User: The target is a periplasmic protein from Campylobacterota, possibly one domain of it.
Target sequence: MKLFATFIFLAFVSFASESSDNLRVQILEKIITEISVNKEIKVWSDNKNILNTLKSHNILNTTDNCEDASIIILQEQNNLLEECSSKTIFVLNYEMLSEIPKSFGALFWKKGRPNIVILKSRIKAQSIQVSNDLKPYLEEKIW
Starting nanobody sequence, with both chains numbered sequentially from 1: DVQLVESGGGLVQPGGSLRLSCAASESPFSSTTKAWYRQGPGEQRELVAVILIDGSTKYADSVKGRFTISRDNAKNMVYLLMSNLRPEDTAVYYCNRLWHEPWGQGTQVTVSS

In silico complex, binder last:
């Protein structure tokens, strides 16, 4: 797992101390803006606070349903509709990487620190390209 | 190690224009999303404009229609063209990779009659 030290690029819309979702969304925005999926990026999340904060920041195009999305940010495994299971999926819990084989990576907190995992074989299989900023978070397998 | 150096600031009258420049010292420059931020006196730093890896752009509502972000990958440059400047645009302007530290020294823009 990669530690928060490489997240020093995550300073700062400085009201992060006022909303924990604001920091998480900034990290998600960094991750999503640093990948290419060979189609227009349009994001949906089953977490309404994340979706609303993404709309407020207006860095990424968003949608209100998963069927119109190109990328899904998934908080809960049970919220993934069958018709959306073939989309590009990023998860907010490490254990979901195993439960959702199509998910290409995860953002989660461990001991108060954000952690990013991006699965090298899965991005290759799905033709997802990542920038140099994301290469430190590439992992060969789930542990 | 990427170093981004901002330049092109100065004193300008309301309604005027400036072009800010951001020079990167390393390649591949085009492989990351770039952004301009600004920080006014006594204010928190705010995102002004973003240019994504695919070339698409996004702007803060306060500058939309007046500012244009662009990049020249051959020269490892990012630009911010600021038009129809207002006193509230007075700030130190910073160029960086999106949500990245450390920050450069910035370039001061002052809009005053």
């Amino acid at each position: 797992m990669k530690l928060f030290a490489t997240f020093i690029f995550l300073a700062f819309v400085s009201f992060a101390s006022e909303s924990s979702d604001n920091l998480r969304v900034q990290i998600l925005e960094k991750i999503i803006t640093e990948i290419s999926v060979n189609k227009e990026i349009k994001v949906w999340s089953d977490n309404k606070n994340i979706l609303n904060t993404l709309k407020s920041h207006n860095i990424l195009n968003t949608t209100d349903n998963c069927e119109d999305a190109s990328i899904i940010i998934l908080q809960e495994q049970n919220n993934l509709l069958e018709e959306c299971s073939s989309k590009t999926i990023f998860v907010l819990n490490y254990e979901m990487l195993s439960e959702i084989p199509k998910s290409f990576g995860a953002l989660f907190w461990k001991k108060g620190r954000p952690n990013i995992v991006i699965l090298k074989s899965r991005i290759k299989a799905q033709s997802i390209q990542v920038s140099n900023d994301l290469k430190p978070y590439l992992e060969e397998k789930i542990w | 190690d990427v170093q981004l150096v901002e330049s092109g600031g100065g004193l300008v009258q309301p309604g005027g224009s400036l072009r800010l420049s951001c020079a990167a010292s390393e390649s591949p420059f085009s492989s990351t999303t770039k952004a301009w931020y600004r920080q006014g006196p006594g204010e928190q730093r705010e995102l002004v404009a973003v240019i994504l890896i695919d070339g698409s752009t996004k702007y803060a509502d306060s500058v939309k229609g007046r500012f244009t972000i662009s990049r020249d990958n051959a020269k490892n440059m990012v630009y911010l063209l600021m038009s129809n400047l207002r006193p509230e645009d007075t700030a130190v302007y910073y160029c960086n990779r999106l949500w990245h530290e450390p920050w450069g020294q910035g370039t001061q823009v002052t809009v005053s009659s």
Every structure and every binding outcome discussed here is the output of a structure prediction model, not a laboratory measurement. The first variant carries Leu98→Arg, in CDR3. How does it fare?

Expert: The substitution is predicted to diminish binding by a large margin, so the parent sequence keeps Leu98. In the parent, the backbone of Leu98 hydrogen-bonds to the target's Lys30, while its side chain packs against the target's Thr33 and Ile59. The model of the variant gives no reliable placement for Arg98, so its new contacts can't be read. A likely reason is charge: arginine brings a positive group to a greasy spot that also lies close to a lysine.

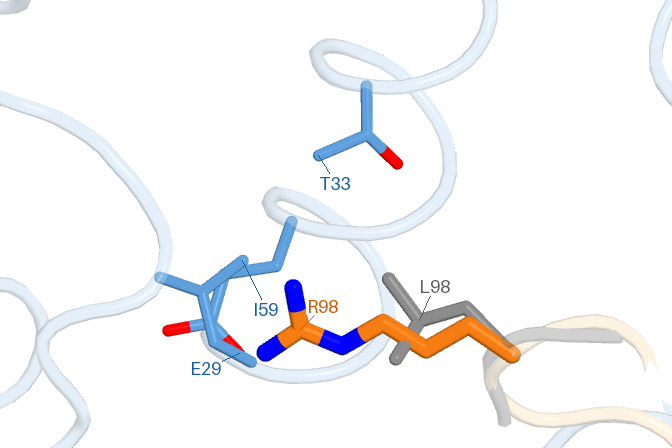
Close-up of Leu98→Arg, old side chain gray and new one orange, laid onto the earlier design's pose with target residues Glu29, Thr33 and Ile59 in blue. The close-ups each come from a single predicted structure, whose polar contacts are dashed; the description keeps to bonds found in a majority of the models.

User: Next is Pro28→Leu, in CDR1. What does that do?

Expert: A predicted loss, plain rather than large, and Pro28 stays. This residue sits at the edge of the interface, with only a glancing approach to the target's Asn132. Leu28 has no dependable position in the model. So slight a contact doesn't explain the loss; the change from a rigid proline to a flexible residue may matter more than anything at the target surface.

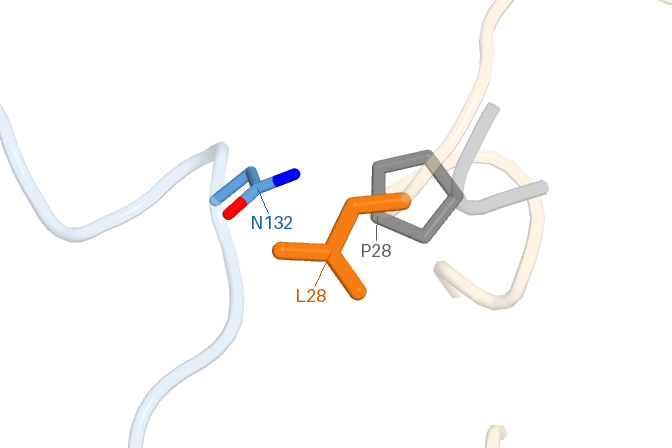
Close-up of Pro28→Leu, laid onto the earlier design's pose, with target residue Asn132.

User: Back to position 98, this time with Leu98→Met. Is a greasy replacement any different?

Expert: Binding is again predicted to drop sharply, and the parent sequence is unchanged. Leucine's packing on Thr33 and Ile59 of the target can't be traced in the variant, where Met98 is not reliably placed. Methionine is also hydrophobic, so greasiness alone doesn't seem to be enough here. The compact, branched shape of leucine probably counts too.

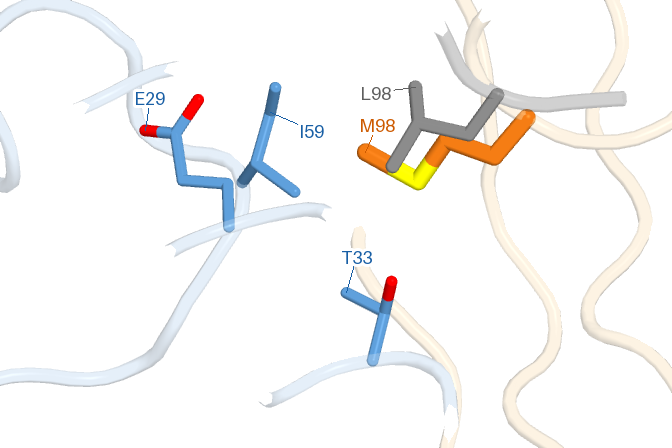
Close-up of Leu98→Met with target residues Glu29, Thr33 and Ile59.

User: What about Ile53→Val in CDR2, which trims the side chain by one carbon?

Expert: This variant is predicted to bind less well than the parent sequence, so Ile53 remains. In the parent, Ile53 lies against the target's Glu34. No trustworthy position emerges for Val53, but the smaller side chain has less surface to offer, which may be the cause.

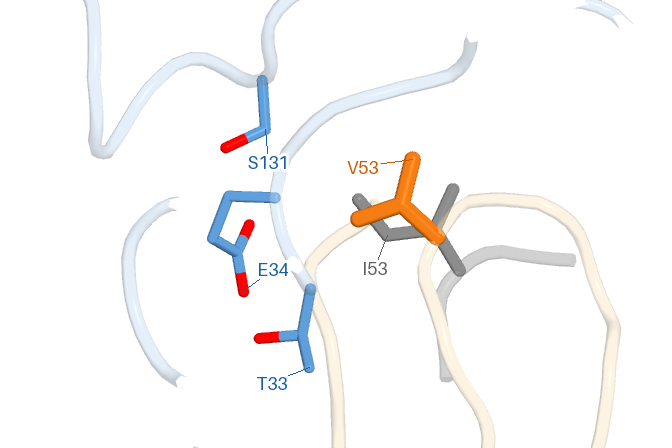
Close-up of Ile53→Val with target residues Thr33, Glu34 and Ser131.

User: And Thr32→Gln, in CDR1?

Expert: It is predicted to diminish binding, again plainly, and is not carried forward. Thr32 packs on the target's Asp133 in the parent. Glutamine is also polar and uncharged, but it is longer and more flexible, and perhaps fits less neatly beside that aspartate. The model doesn't settle where Gln32 goes, so this stays tentative.

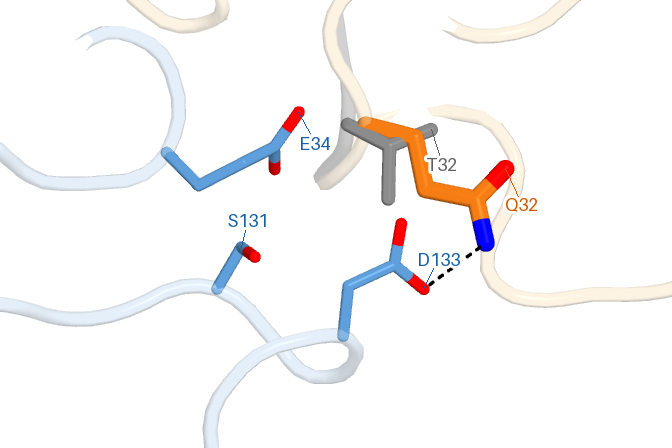
Close-up of Thr32→Gln with target residues Glu34, Ser131 and Asp133.

User: The next variant moves to the CDR3 tip with His100→Met. What is the outcome?

Expert: The substitution is predicted to boost binding by a large margin, and Met100 joins the parent sequence. His100 merely skims the target's Leu10, Ala11 and Asp133. Met100 instead packs against the target's Phe7, Phe9 and Lys30, and a hydrophobic side chain plausibly suits those phenylalanines better than histidine does. Other parts of the nanobody gain contacts as well: its Thr33 packs on the target's own Thr33, Tyr37 packs on Val13, and the backbone of Arg45 hydrogen-bonds to the backbone of Ser14.

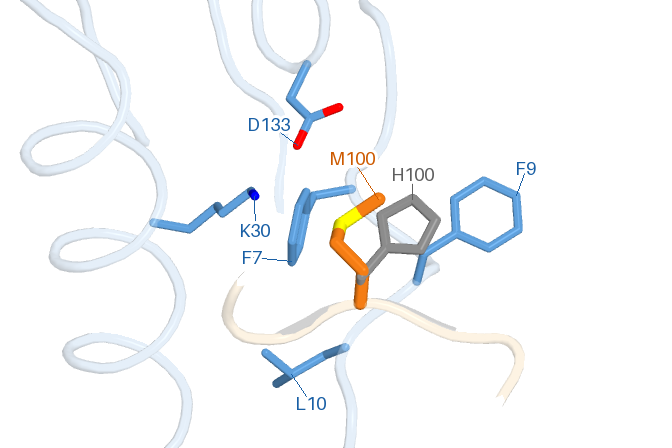
Close-up of His100→Met with target residues Phe7, Phe9, Leu10, Lys30 and Asp133.

User: With Met100 now in the parent, how does Met100→Leu compare?

Expert: There is a predicted loss of binding, so Met100 is kept. Leu100 still packs on the target's Lys30 but no longer reaches Phe7 or Phe9. Elsewhere, the nanobody's Ser30 gains a hydrogen bond to the target's Asn132, evidently without making up the difference. Both side chains are hydrophobic, so the longer reach of methionine is the likelier advantage.

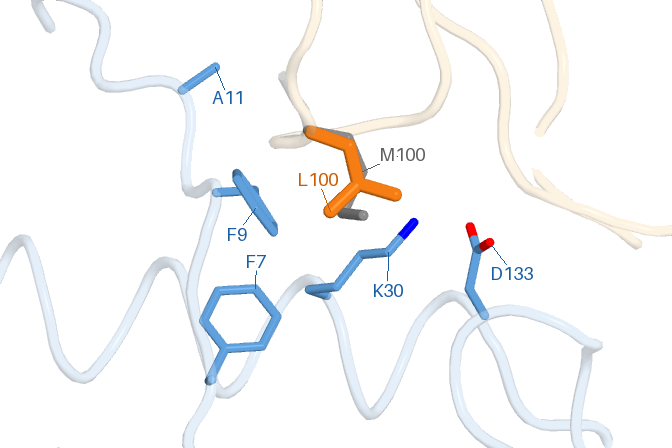
Close-up of Met100→Leu with target residues Phe7, Phe9, Ala11, Lys30 and Asp133.

User: Now Leu98→Gly, which removes the side chain altogether. What happens?

Expert: Predicted binding falls steeply, and Leu98 stays. Glycine has no side chain with which to replace the packing on the target's Thr33 and Ile59. It could in principle still form the backbone hydrogen bond to Lys30, but the model gives no clear view of whether it does. The lost hydrophobic surface is the simplest explanation.

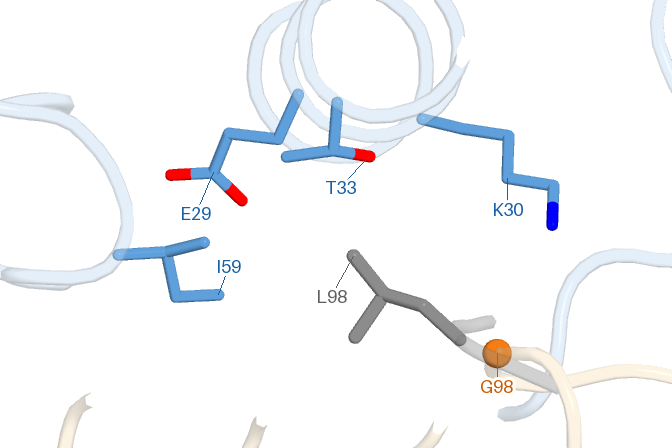
Close-up of Leu98→Gly, laid onto the earlier design's pose, with target residues Glu29, Lys30, Thr33 and Ile59.

User: Leu98→Asn keeps roughly the size of leucine but makes it polar. Does that work?

Expert: The prediction is another large loss, and the parent sequence stands. Asn98 can't be placed with any assurance. Since its size is close to leucine's, polarity is the probable problem: an amide is a poor match for the target's Ile59.

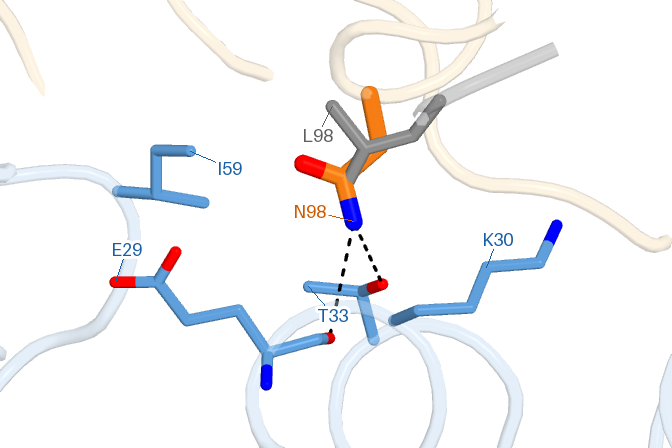
Close-up of Leu98→Asn with target residues Glu29, Lys30, Thr33 and Ile59.

User: In CDR2, what does Leu52→Tyr do?

Expert: It is predicted to diminish binding greatly, so Leu52 is retained. Leu52 packs on the target's Thr33. Tyrosine is much bulkier, and there may be no room for its ring at this spot, though the model leaves the position of Tyr52 unresolved.

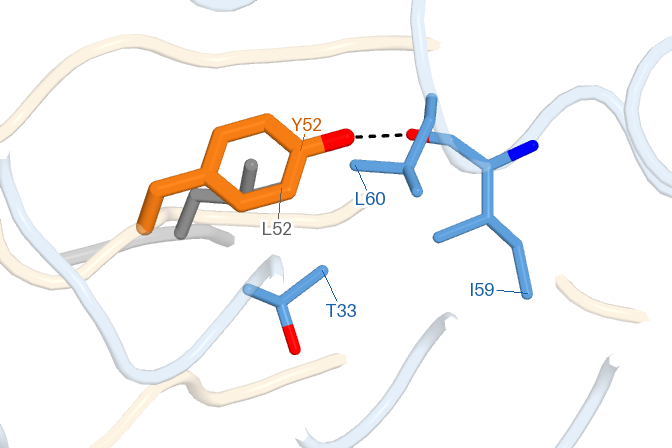
Close-up of Leu52→Tyr with target residues Thr33, Ile59 and Leu60.

User: Nearby, Val50→Arg puts a charge into CDR2. How does it do?

Expert: Much worse than the parent sequence, by prediction, and Val50 remains. The valine only grazes the target's Ile59, so lost contact can't account for a drop of this size. A long, charged side chain is probably unwelcome in these hydrophobic surroundings. Where Arg50 ends up is unclear.

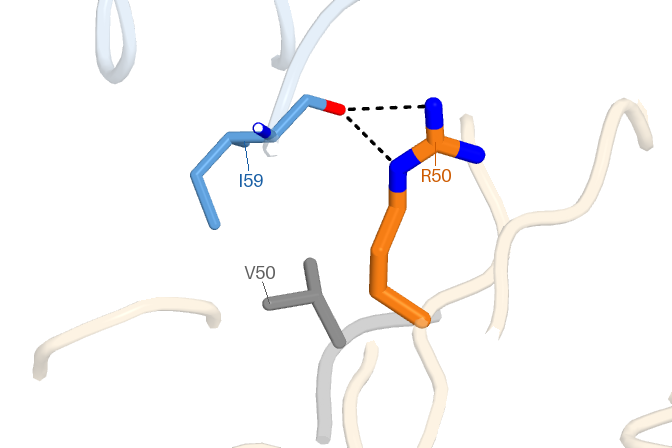
Close-up of Val50→Arg with target residue Ile59.

User: What about Trp99→Gln, in CDR3?

Expert: A large predicted loss follows, and Trp99 stays in the parent sequence. There, Trp99 packs on the target's Leu10, Val13, Phe15, Gln26, Lys30 and Ile59. Its side chain also hydrogen-bonds to Glu29 and to the backbone of Gln26, and its backbone bonds to that of Ala11. Gln99 keeps only the Ala11 bond and the packing on Gln26. Farther off, Ile53 newly touches the target's Ile35, while Arg45 loses its bond to Ser14. The missing aromatic surface is the likely cause.

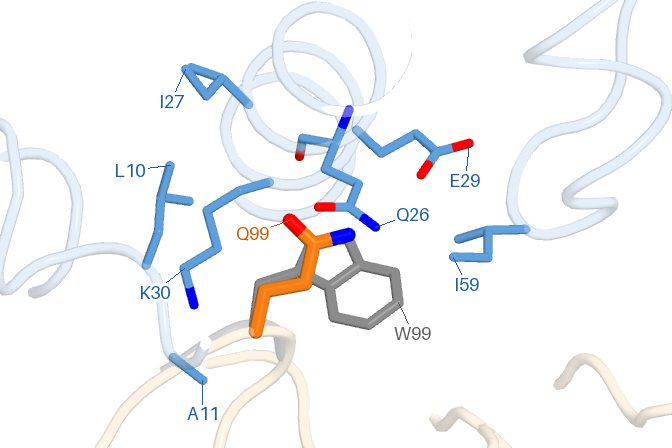
Close-up of Trp99→Gln with target residues Leu10, Ala11, Gln26, Ile27, Glu29, Lys30 and Ile59.

User: And Tyr59→Ile, in CDR2?

Expert: Predicted binding is essentially unchanged, and the parent sequence keeps Tyr59. The tyrosine has only a marginal approach to the target's Asn58, and Ile59 of the nanobody has no lasting contact at all. With so little at stake, a neutral result makes sense.

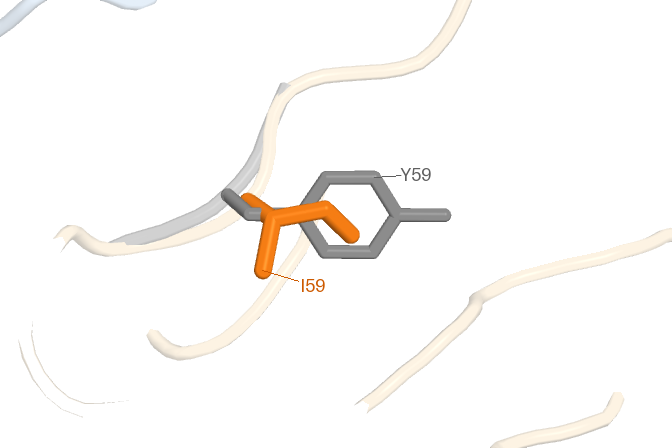
Close-up of Tyr59→Ile, with no target residue near enough to be drawn.

User: Next is Glu101→Met, at the end of CDR3. What is predicted?

Expert: A gain in binding, plain but not large, and Met101 enters the parent sequence beside Met100. Glu101 packs on the target's Ala11 and shares a backbone-to-backbone hydrogen bond with Phe9. Met101 gives up that bond, keeps Ala11 and adds packing on Leu10. Exchanging a charge for a hydrophobic side chain plausibly suits these two greasy neighbors.

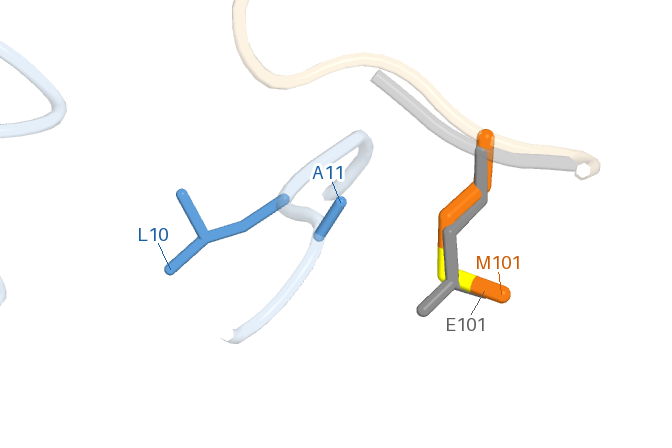
Close-up of Glu101→Met with target residues Leu10 and Ala11.

User: With both methionines in place, how does Trp99→Tyr fare?

Expert: This substitution is predicted to boost binding, and Tyr99 is carried forward. The contacts don't explain why. Tyr99 keeps the packing on the target's Val13, Gln26 and Lys30 and the hydrogen bond to Glu29, but loses the tryptophan's other contacts, and neighboring Leu98 lets go of Ile59. What can be said is that tyrosine preserves an aromatic ring and a hydrogen-bonding group in a smaller side chain.

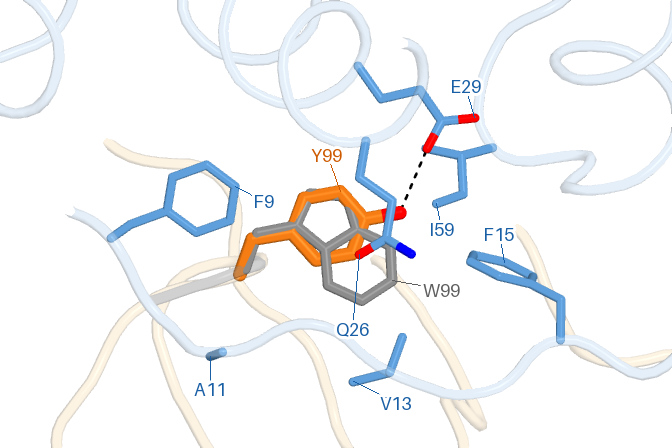
Close-up of Trp99→Tyr with target residues Phe9, Ala11, Val13, Phe15, Gln26, Glu29 and Ile59.

User: What does Arg97→Lys do, given that it keeps the positive charge?

Expert: It is predicted to weaken binding, so Arg97 stays. Lys97 still packs on the target's Asp133 and still forms a salt bridge with it. Around it, Thr32 gains packing on Glu34 and Leu98 regains Ile59, while Leu47 loses Phe15. These mixed changes don't clearly account for the loss.

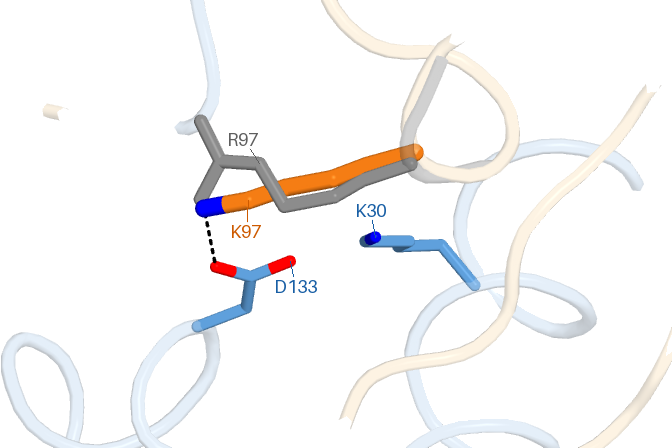
Close-up of Arg97→Lys with target residues Lys30 and Asp133.

User: Now that Tyr99 is in the parent, what about Tyr99→Arg?

Expert: The predicted loss is large, and Tyr99 is kept. Its contacts with the target's Val13, Gln26, Lys30 and Glu29 have no readable counterpart in the variant. Arginine could in principle pair with Glu29, but it lacks the aromatic ring and brings a positive charge near Lys30, which probably outweighs that.

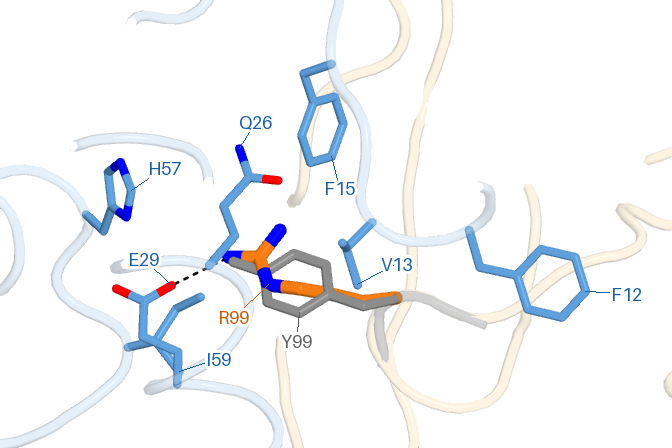
Close-up of Tyr99→Arg with target residues Phe12, Val13, Phe15, Gln26, Glu29, His57 and Ile59.

User: And Tyr99→Lys?

Expert: Binding is again predicted to fall sharply, leaving the parent sequence as it was. Lys99 has no settled place in the model. The same inference applies as for arginine: the ring is gone, and a positive charge arrives close to the target's Lys30.

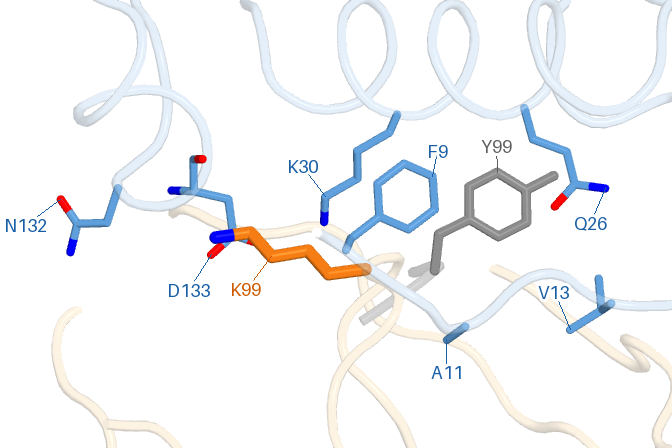
Close-up of Tyr99→Lys, laid onto the earlier design's pose, with target residues Phe9, Ala11, Val13, Gln26, Lys30, Asn132 and Asp133.

User: Which sequence comes out best overall?

Expert: The best is the parent sequence with Trp99→Tyr/His100→Met/Glu101→Met, predicted to bind far better than the starting nanobody.
Final sequence: DVQLVESGGGLVQPGGSLRLSCAASESPFSSTTKAWYRQGPGEQRELVAVILIDGSTKYADSVKGRFTISRDNAKNMVYLLMSNLRPEDTAVYYCNRLYMMPWGQGTQVTVSS

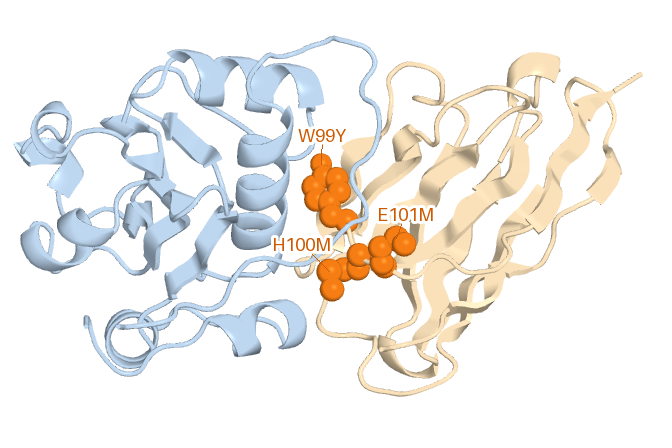
The whole final complex, target pale blue and nanobody pale orange, with the side chains that differ from the start as orange spheres.

User: So what does this target want from a binder?

Expert: The predictions favor a mostly hydrophobic CDR3 with one well-placed positive charge. Position 98 wants leucine: charged, polar, absent and even methionine side chains all bring large predicted losses. Position 99 wants an aromatic residue that can also hydrogen-bond to the target's Glu29; tyrosine is preferred over tryptophan when both methionines are present, while glutamine, arginine and lysine do badly. Methionine is favored at 100, over histidine and leucine, and at 101, over glutamate. In the final model, Met100 rests on Lys30 and Met101 on Ala11. At 97, arginine faces Asp133 and is preferred to lysine, for reasons the contacts leave open.

CDR1 and CDR2 supply the rest. Leu52 and Ile53 pack on the target's Thr33 and Glu34, and neither a bulkier residue at 52 nor a smaller one at 53 is favored. The nanobody's Thr33 hydrogen-bonds to the target's Thr33 and Glu34, and Lys58 reaches Ile59 and Asn61; both are untested here, so keeping them is simply the cautious choice. Thr32 and Pro28 are also best left alone, whereas position 59 appears tolerant of change. Above all, avoid placing a positive charge at 50, 98 or 99.